A nanobody against a Streptomyces pyrroline-5-carboxylate reductase family protein

The starting design is a 122-residue nanobody that rests its CDR3 loop along a strand of the target and against a neighbouring helical stretch. The target, from an unclassified Streptomyces, may be just one domain of its protein. All structures and outcomes here are computed, not measured: each sequence change is judged by the quality of its predicted interface.

Target: MGVIALFGAGEMGEALLAGLVRSGHEPAGILVVEPRAEHAQRLREEYGITTAPARKAAEPAETVLIVVRPQDVPGLLAAIAPHLRPDCLLVSGRPASRRD

Starting design: QVQLQESGGGLVQAGDSLRLSCTTSGSTFSINTMGWFRQAPGEEREFGASITSDGSTYYADSVKGRFTISRDNAKNTVYLQMNSLKAEDTAVYYCAAARFRVIGIEELYPYWGQGTQVTVSS

Computed backbone of the complex, before any changes:
């Protein structure tokens, strides 16, 4: 079970985070990217996860979960792509169950 | 730069099969994931199927069991075999590619073809 980087901690992102923790993922292996400082602090306190800047979350990640708004995805990918591990898996939301 | 060209679209009847092809050219060495998306008139573009360089495949529920994605790395070509076609499969089909292993929405794919029309008449 490698490092998971979660980009986007809005309503859907936080639900995914809660599910990961409840399923037994180590909180120390979950890096959350949340630029709003007070929100980031609440997530750390509530879930025991680490928050990090985008690059620092991306570098160690074996899996990147992308739950930002669709319009923000291209900019995010441009910023983190040079730092991703070559075997990293990029996942947006829940594949195969998505509705537009 | 990577260029993608779809082919194989056309007009068919419900129940028919059709095979789409997508050939990549340019700097293809770094491509990991190839995928097919489709856009029906008046709808947003939706994921259909994808295949990673290790041969793993992923399908949207609406096409699972009817569509098969495959690739021929020697020809830099990905195929979409579409069986048991239905009127609701009518769409422009787009080939897409990404450098990373990706699952999900179109924003994860930086490279796109121009699209090929598939029309399924009832």
């Amino acid at each position: 079970m490698g490092v998971i980087a979660l980009f986007g901690a809005g309503e859907m992102g936080e639900a995914l985070l809660a599910g990961l923790v409840r399923s037994g993922h180590e909180p120390a292996g979950i890096l959350v990217v949340e630029p709003r400082a007070e929100h980031a602090q609440r997530l750390r306190e509530e879930y025991g996860i680490t928050t990090a800047p985008a690059r620092k979350a991306a570098e160690p990640a074996e899996t990147v979960l992308i739950v930002v708004r669709p319009q923000d995805v291209p900019g995010l990918l441009a910023a983190i792509a040079p730092h991703l591990r070559p075997d990293c898996l990029l996942v947006s939301g829940r594949p195969a169950s998505r509705r537009d | 730069q990577v260029q993608l060209q779809e082919s194989g679209g056309g007009l068919v009847q419900a129940g028919d099969s059709l095979r789409l092809s997508c050939t990549t050219s340019g700097s293809t060495f770094s491509i990991n994931t190839m995928g097919w998306f489709r856009q029906a008139p008046g709808e947003e573009r939706e994921f259909g199927a994808s295949i990673t360089s290790d041969g793993s495949t992923y399908y949207a529920d609406s096409v699972k069991g009817r569509f098969t994605i495959s690739r021929d790395n020697a020809k830099n070509t990905v195929y979409l075999q579409m069986n048991s076609l239905k009127a609701e499969d009518t769409a422009v089909y787009y080939c897409a590619a990404a450098r990373f292993r990706v699952i999900g929405i179109e924003e994860l794919y930086p490279y796109w073809g121009q699209g090929t029309q598939v029309t399924v008449s009832s």

Numbering runs sequentially along each chain, without an antibody scheme. The binder's Arg101 and Ile103 form backbone hydrogen bonds with the target's strand at Leu90 and Ser92, and both lean on its Leu89. Arg101 also hydrogen-bonds to the backbone of target Asp87. The binder's Phe100 sits against target Ala81, Leu84 and Leu90, Val102 against Leu90, and Ile105 against Ser92. Further along the loop, Glu107 meets target Pro70 and Val73, and Leu108 meets target Leu77 and Ser92. Every swap below is in the binder, made on the running best and compared with it.

Variant 1. How does V102N compare with the starting design? Result: It ranks lower. Val102 lies against the target's Leu90, whereas the asparagine version has no reliably predicted pose. A polar amide is probably a poor partner for that hydrocarbon side chain.

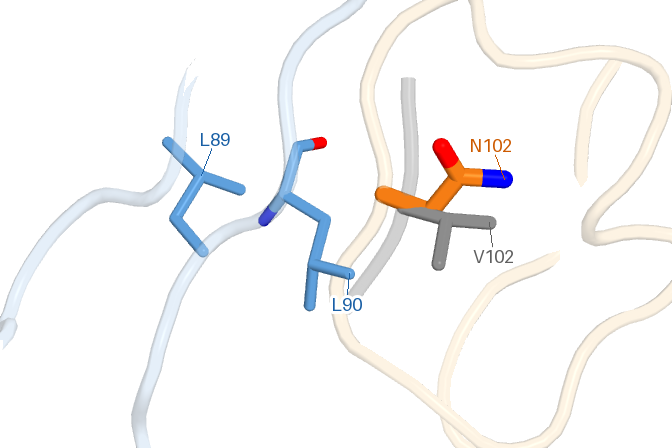
V102N beside target Leu89 and Leu90, with the old side chain gray, the new one orange and target residues blue. Only one of the repeated predictions is pictured each time, with dashes for its possible hydrogen bonds; a bond that most other predictions lack is treated as absent in the text.

Variant 2. What happens with F100W + R101Y + V102T? Result: The design ranks far lower, and its placement becomes uncertain. The swaps enlarge the ring facing target Ala81 and Leu84, remove the arginine that bonds to target Asp87, and put a hydroxyl near target Leu90. Any of these could be responsible.

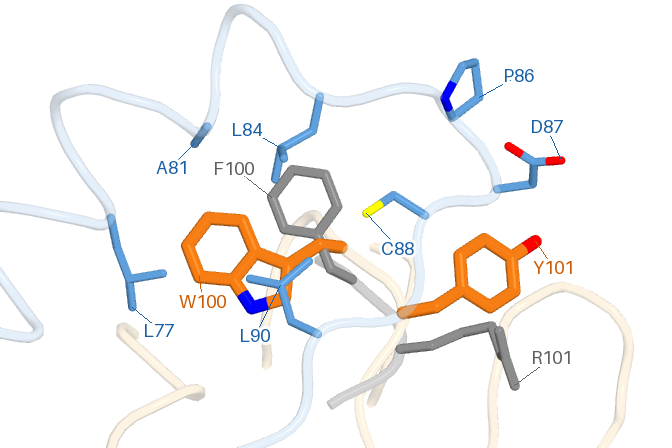
R101Y and F100W with target Leu77, Ala81, Leu84, Asp87 and Leu90.

Variant 3. What does E107Q do? Result: It ranks higher and becomes the running best. Gln107 keeps the contacts with target Pro70 and Val73 and adds Pro74. The pose shifts, bringing in CDR2: Thr57 forms a backbone hydrogen bond with target Arg99, while Tyr58 and Tyr59 touch target Arg98 and Arg99 respectively. A neutral amide may suit the nonpolar helix surface in this setting, though the gain could also come from the new CDR2 contacts.

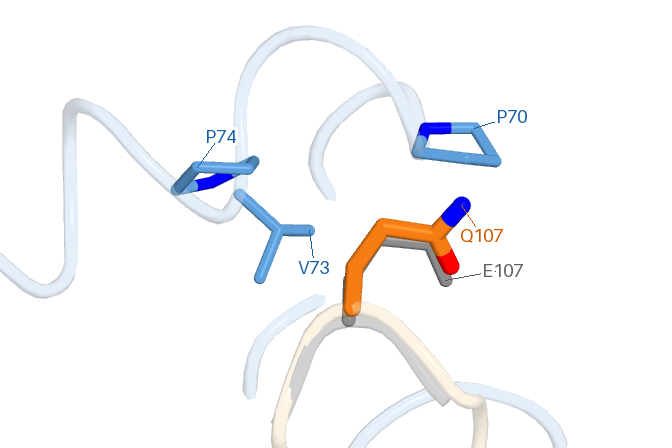
E107Q beside target Pro70, Val73 and Pro74.

Variant 4. How does T57E + R101I + I103N + G104F fare? Result: It ranks far lower, with no dependable pose. Arg101 and Ile103, which both lie on target Leu89, are replaced together, a bulky ring takes the place of the glycine near target Ser92, and Thr57 gives way to an acid. Disturbed strand pairing is plausible, but no single swap is isolated.

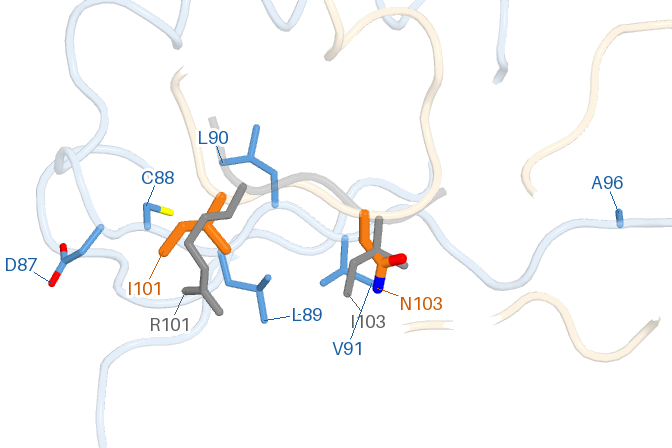
I103N and R101I along target Asp87 to Val91.

Variant 5. What is the effect of L108T? Result: The variant ranks lower. Thr108 still touches target Leu77 but no longer reaches Ser92. The pose moves: Ile105 trades target Pro70 for Ile66 and Val91, and the Thr57 and Tyr58 contacts with the target's tail disappear. The hydroxyl may be unwelcome beside a leucine.

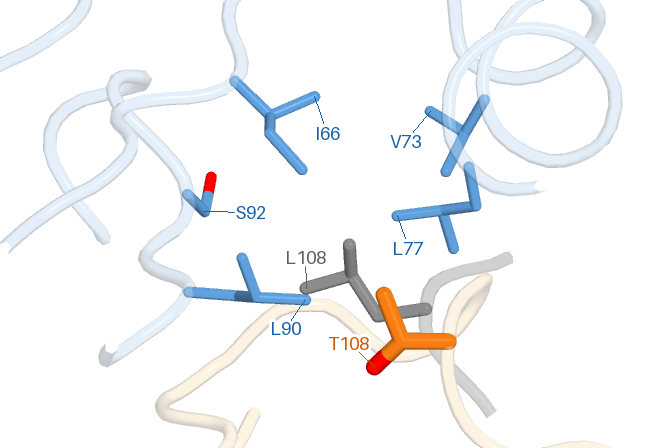
L108T near target Val73, Leu77, Leu90 and Ser92.

Variant 6. Where does G55T + S56Y + F100L land? Result: It ranks higher, and the running best takes on all three swaps. Leu100 meets the same target residues as the phenylalanine: Ala81, Leu84 and Leu90. Position 55 makes no lasting contact either way, position 56 loses its hydrogen bond to target Asp100, and Val102 eases off target Leu90. Leucine may fit the hydrophobic patch more comfortably, but the contacts do not explain the gain.

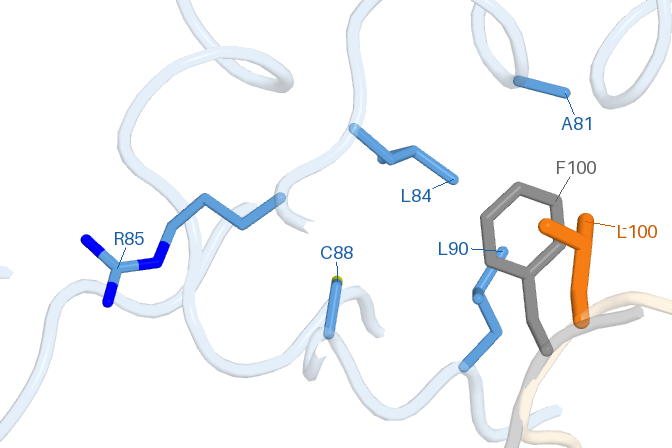
F100L among target Ala81, Leu84 and Leu90.

Variant 7. What comes of Y59F + G104Y + L108Y? Result: It ranks far lower, and no clear binding arrangement emerges. Tyr59 bonds to target Ser97 through its backbone, which phenylalanine could also do. Crowding from the new rings at 104 and 108, both near target Ser92, seems the likelier cause.

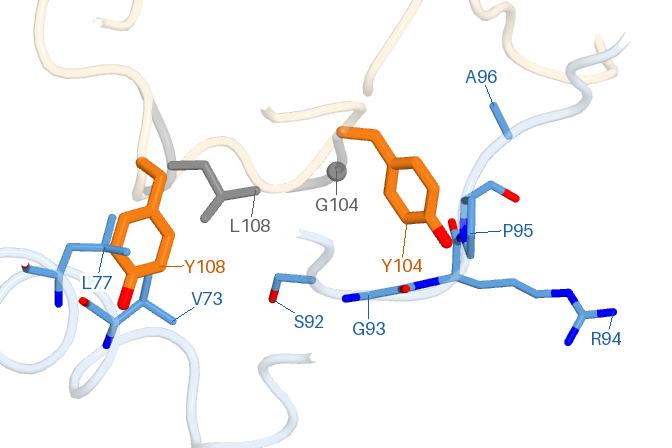
L108Y and G104Y laid onto the earlier design's pose, near target Val73, Leu77 and Ser92.

Variant 8. How about Y59I + L100P + Q107D? Result: This design ranks far lower and cannot be placed with confidence. Proline restricts the backbone just before the paired strand, aspartate offers a short, charged side chain to target Pro70 and Val73, and position 59 loses its ring. Their separate effects are unknown.

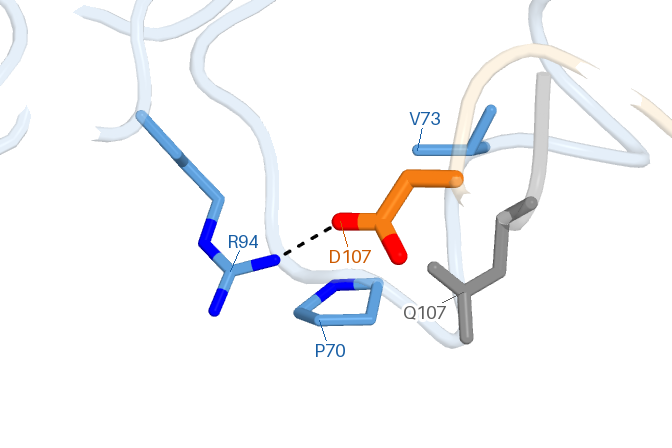
Q107D with target Pro70, Val73 and Arg94.

Variant 9. What does L100Y do alone? Result: It ranks far lower. Tyr100 keeps target Ala81 and Leu90 but exchanges Leu84 for Leu77. Down the loop, Ile103 leaves target Val91, and Ile105 loses target Pro70 and its backbone bond to Ser92, while Asp61 gains a contact with target Ser97. The long, hydroxyl-tipped ring may fit this nonpolar patch badly enough to displace the loop.

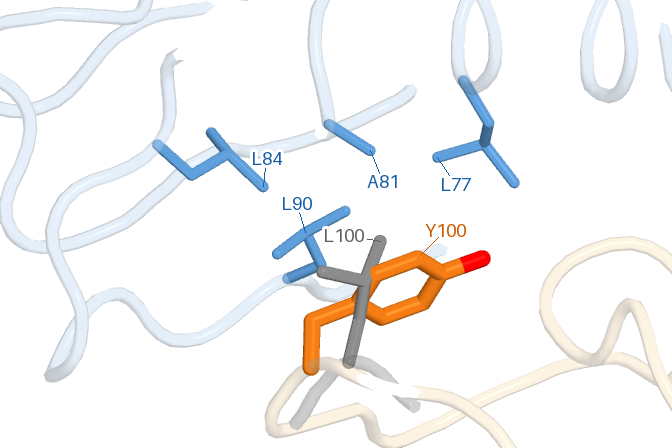
L100Y among target Leu77, Ala81, Leu84 and Leu90.

Variant 10. How does L100I + R101Y + Q107D + L108Y compare? Result: It ranks far lower, leaving the pose unresolved. The swaps alter the side chains facing both the target's strand, at Cys88 to Leu90, and its helical surface, at Pro70 to Ala81. With so much changed, isoleucine at 100 cannot be judged separately.

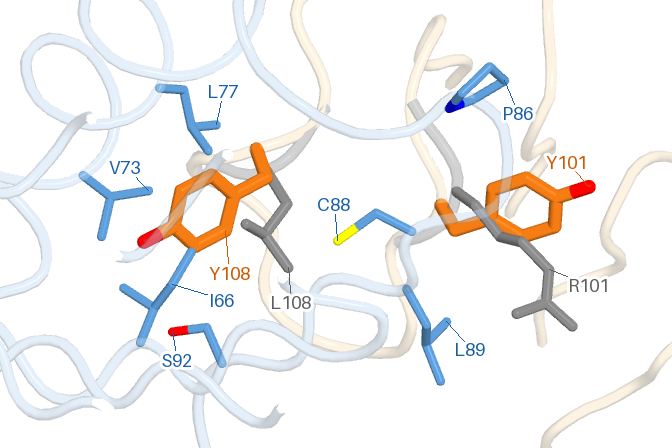
R101Y and L108Y laid onto the earlier design's pose, near target Leu77, Cys88, Leu89 and Ser92.

Variant 11. What follows from T57L + L100Y + R101K? Result: Here the design ranks far lower. Leu57 finds no stable partner, and Lys101 keeps target Leu89 and the backbone bond to Leu90 but lets go of Cys88. Tyr100 sits as in variant 9, with the same losses at Ile103 and Ile105, so the tyrosine could account for the drop.

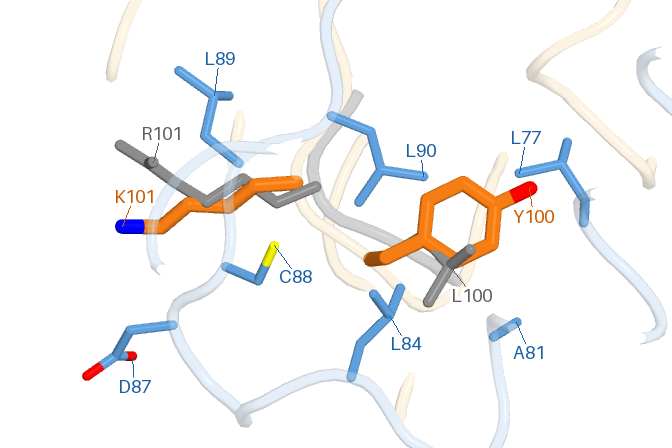
R101K and L100Y with target Leu77, Ala81, Leu84 and Asp87 to Leu90.

Variant 12. Where does Y59D + R101Y + I103V + G104N rank? Result: Far lower. Asp59 gains a salt bridge with target Arg99, Tyr101 touches target Asp87, and Asn104 hydrogen-bonds to the backbone of target Ser92. However, positions 103 and 105 both lose their backbone bonds to that serine, and Leu100 leaves target Leu84. The new polar contacts apparently do not make up for the shortened strand pairing.

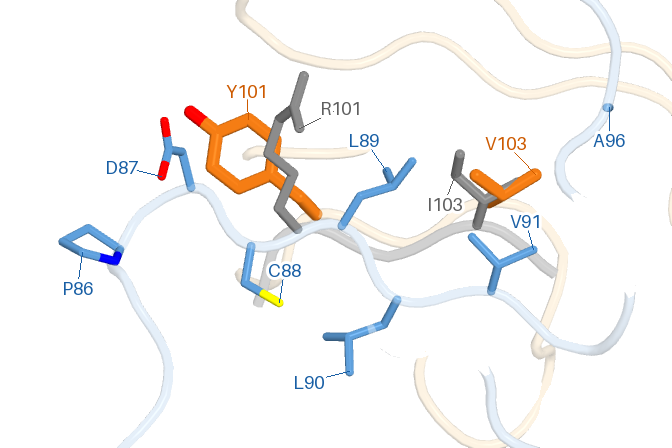
R101Y and I103V along target Pro86 to Val91.

Variant 13. What do Y59T + L100Y + V102G do together? Result: The combination ranks far lower. Position 59 loses its backbone bond to target Ser97, and Tyr100 touches target Leu77 and Leu90 instead of Ala81 and Leu84. Gly102, like the valine, only grazes the strand, and Ile105 loses its bond to target Ser92. Tyrosine is again a suspect, and glycine may add unhelpful flexibility.

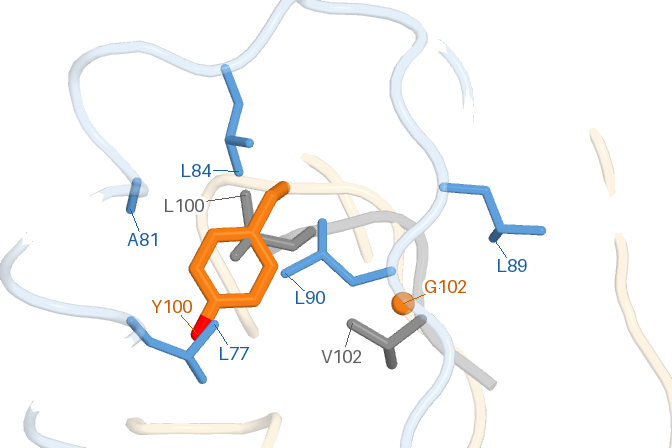
L100Y and V102G near target Leu77, Ala81, Leu84 and Leu90.

Variant 14. How does Y58L + R101M + I105T turn out? Result: It ranks far lower, with no trustworthy pose. Tyr58 had rested on target Arg98, Arg101 on Cys88 and Leu89, and Ile105 on Pro70 and Ser92. Methionine keeps much of arginine's length without its charge, but the drop cannot be pinned on it.

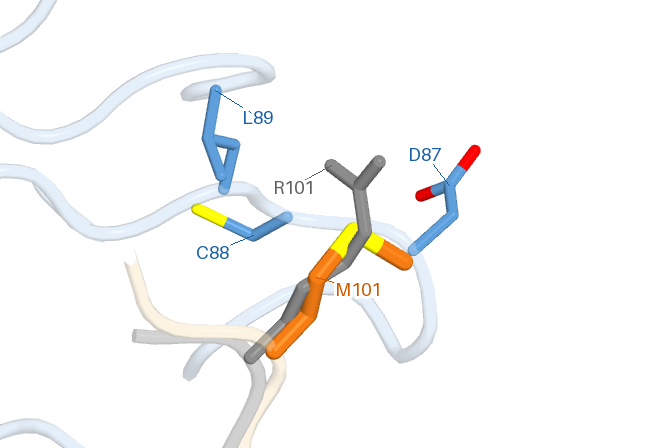
R101M beside target Asp87, Cys88 and Leu89.

Variant 15. What is the outcome of V102I + I105Q + Q107E + L108V? Result: It ranks higher and is carried forward as the running best. Ile102 presses on target Leu77 and Leu90, where valine only skimmed the strand. Val108 keeps target Leu77 while giving up Ser92, and Leu100 gains Leu77 while leaving Leu84. Glu107 holds the same target contacts as glutamine, Pro70 and Val73. Gln105 has no persistent contact, so that position's backbone bond is evidently dispensable here. The aliphatic cluster around target Leu77 is a plausible source of the gain, though no swap is tested alone.

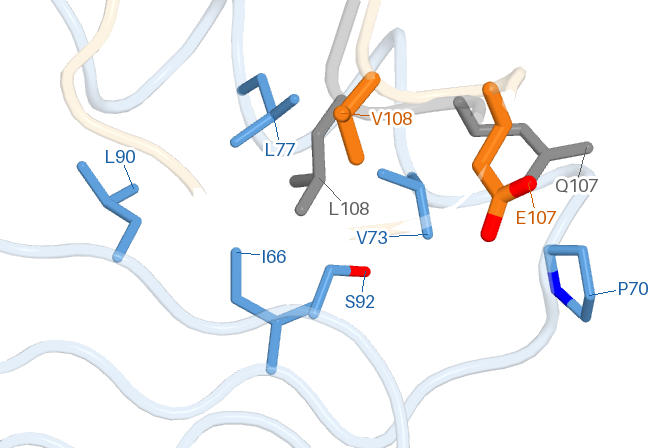
Q107E and L108V near target Pro70, Val73, Leu77 and Ser92.

Variant 16. What happens with Y56A + T57I + Y58L + L100V? Result: It ranks far lower, and the prediction settles on no firm pose. CDR2 loses the rings that now touch target Asp100 and Ser97, and Thr57 becomes nonpolar. Meanwhile, the side chain at 100, facing target Leu77, is shortened. Either region could contribute.

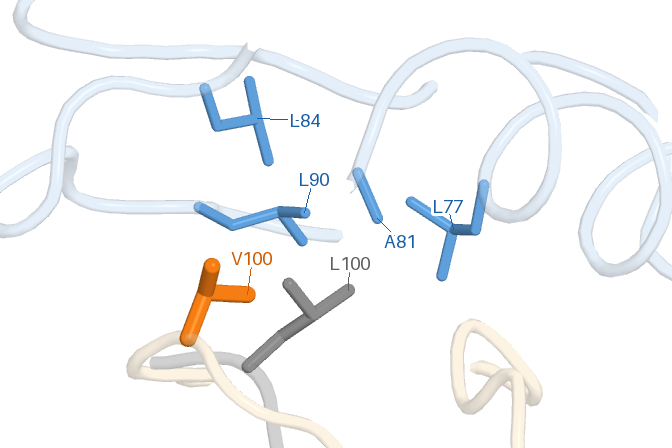
L100V among target Leu77, Ala81, Leu84 and Leu90.

Variant 17. How does Y56T compare? Result: It ranks about level, so the running best stays. Thr56 touches target Arg98 instead of Asp100. Tyr58 also gains that arginine, and Tyr59 and Asp61 hydrogen-bond to target Ser97. This tail seems to accept different contacts about equally well.

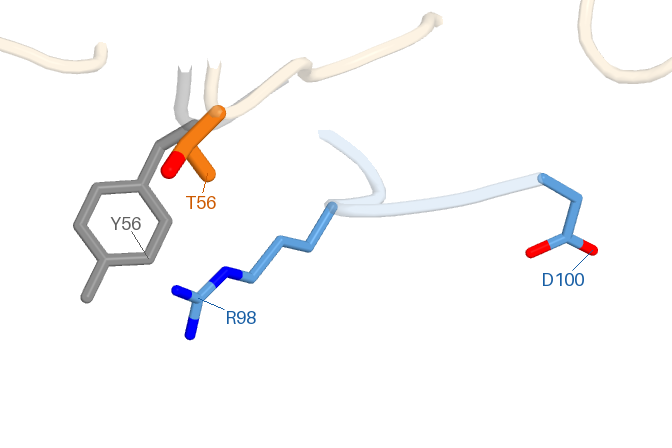
Y56T beside target Arg98 and Asp100.

Variant 18. What does T52F + T55G + L100Y bring? Result: The design ranks lower. Phe52 makes a new contact with target Leu89, position 55 stays out of contact, and Tyr100 adds target Ala81 to Leu77. The added contacts do not explain the decline, although it agrees with tyrosine's earlier showing.

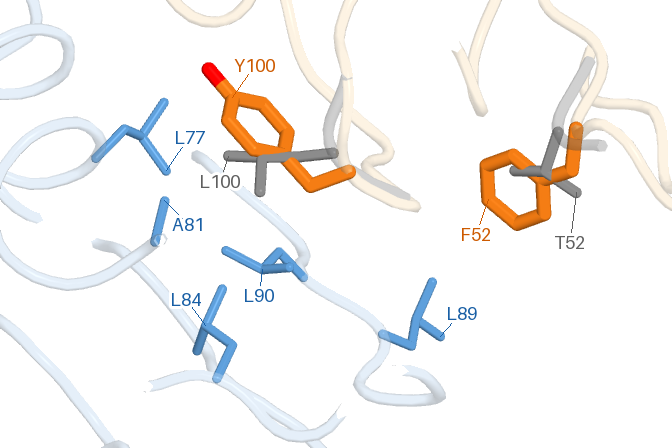
L100Y and T52F near target Leu77, Ala81, Leu84 and Leu89.

Variant 19. How does T52F + L100Y + I102V fare? Result: It ranks far lower, in a shifted pose. Phe52 touches target Asp87, and Tyr100 spreads across target Leu77, Ala81, Leu84 and Leu90. Val102 loses isoleucine's hold on target Leu77 and Leu90. The steeper fall than in variant 18 suggests that Ile102 matters, though position 55 also differs.

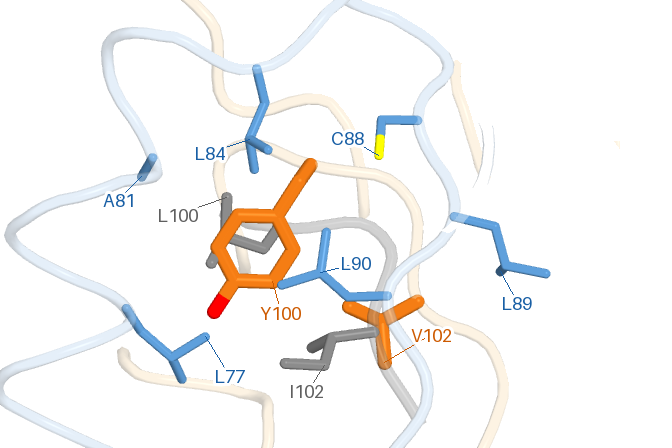
L100Y and I102V near target Leu77, Ala81, Leu84 and Leu90.

The best design overall is variant 15, which ranks far higher than the start and has a confidently predicted interface. It carries G55T + S56Y + F100L + V102I + I105Q + L108V, with position 107 back at glutamate.

Final design: QVQLQESGGGLVQAGDSLRLSCTTSGSTFSINTMGWFRQAPGEEREFGASITSDTYTYYADSVKGRFTISRDNAKNTVYLQMNSLKAEDTAVYYCAAARLRIIGQEEVYPYWGQGTQVTVSS

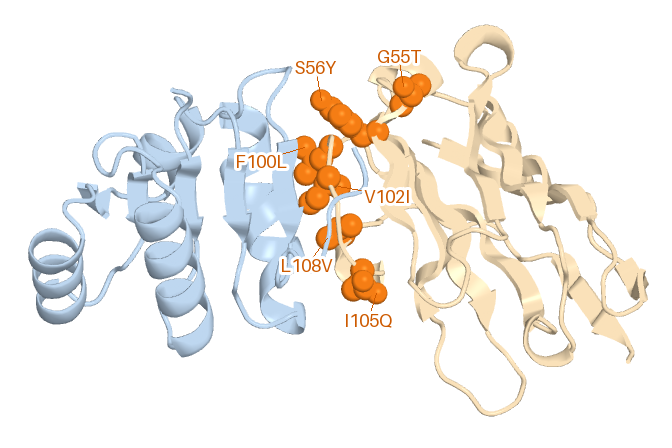
The whole final complex, with the target pale blue, the binder pale orange and side chains that differ from the start as orange spheres.

For this target, the predictions favor a CDR3 that pairs with the exposed strand and lays aliphatic side chains beside it. Binder Arg101 and Ile103 supply backbone bonds to target Leu90 and Ser92 and cover Leu89, with the arginine also reaching Asp87. Every variant replacing either ranks far lower, although always with other swaps. Binder Leu100, Ile102 and Val108 gather around target Leu77, with Ile102 also covering Leu90. At 107, glutamate or glutamine can lie along target Pro70 and Val73. The edges look more forgiving: position 105 need not make contact, and 56 accepts tyrosine or threonine beside the target's tail, where binder Tyr58 also rests.

The clearest things to avoid are tyrosine at binder position 100, asparagine at 102 and threonine at 108, each of which ranks lower on its own. Replacing Gly104, putting aspartate at 107 and putting tyrosine at 108 are also disfavored, but only in combinations. Extra contacts alone do not reliably improve predicted binding; the modelled interface does best with a paired backbone and well-fitted nonpolar side chains around target Leu77 and Leu90.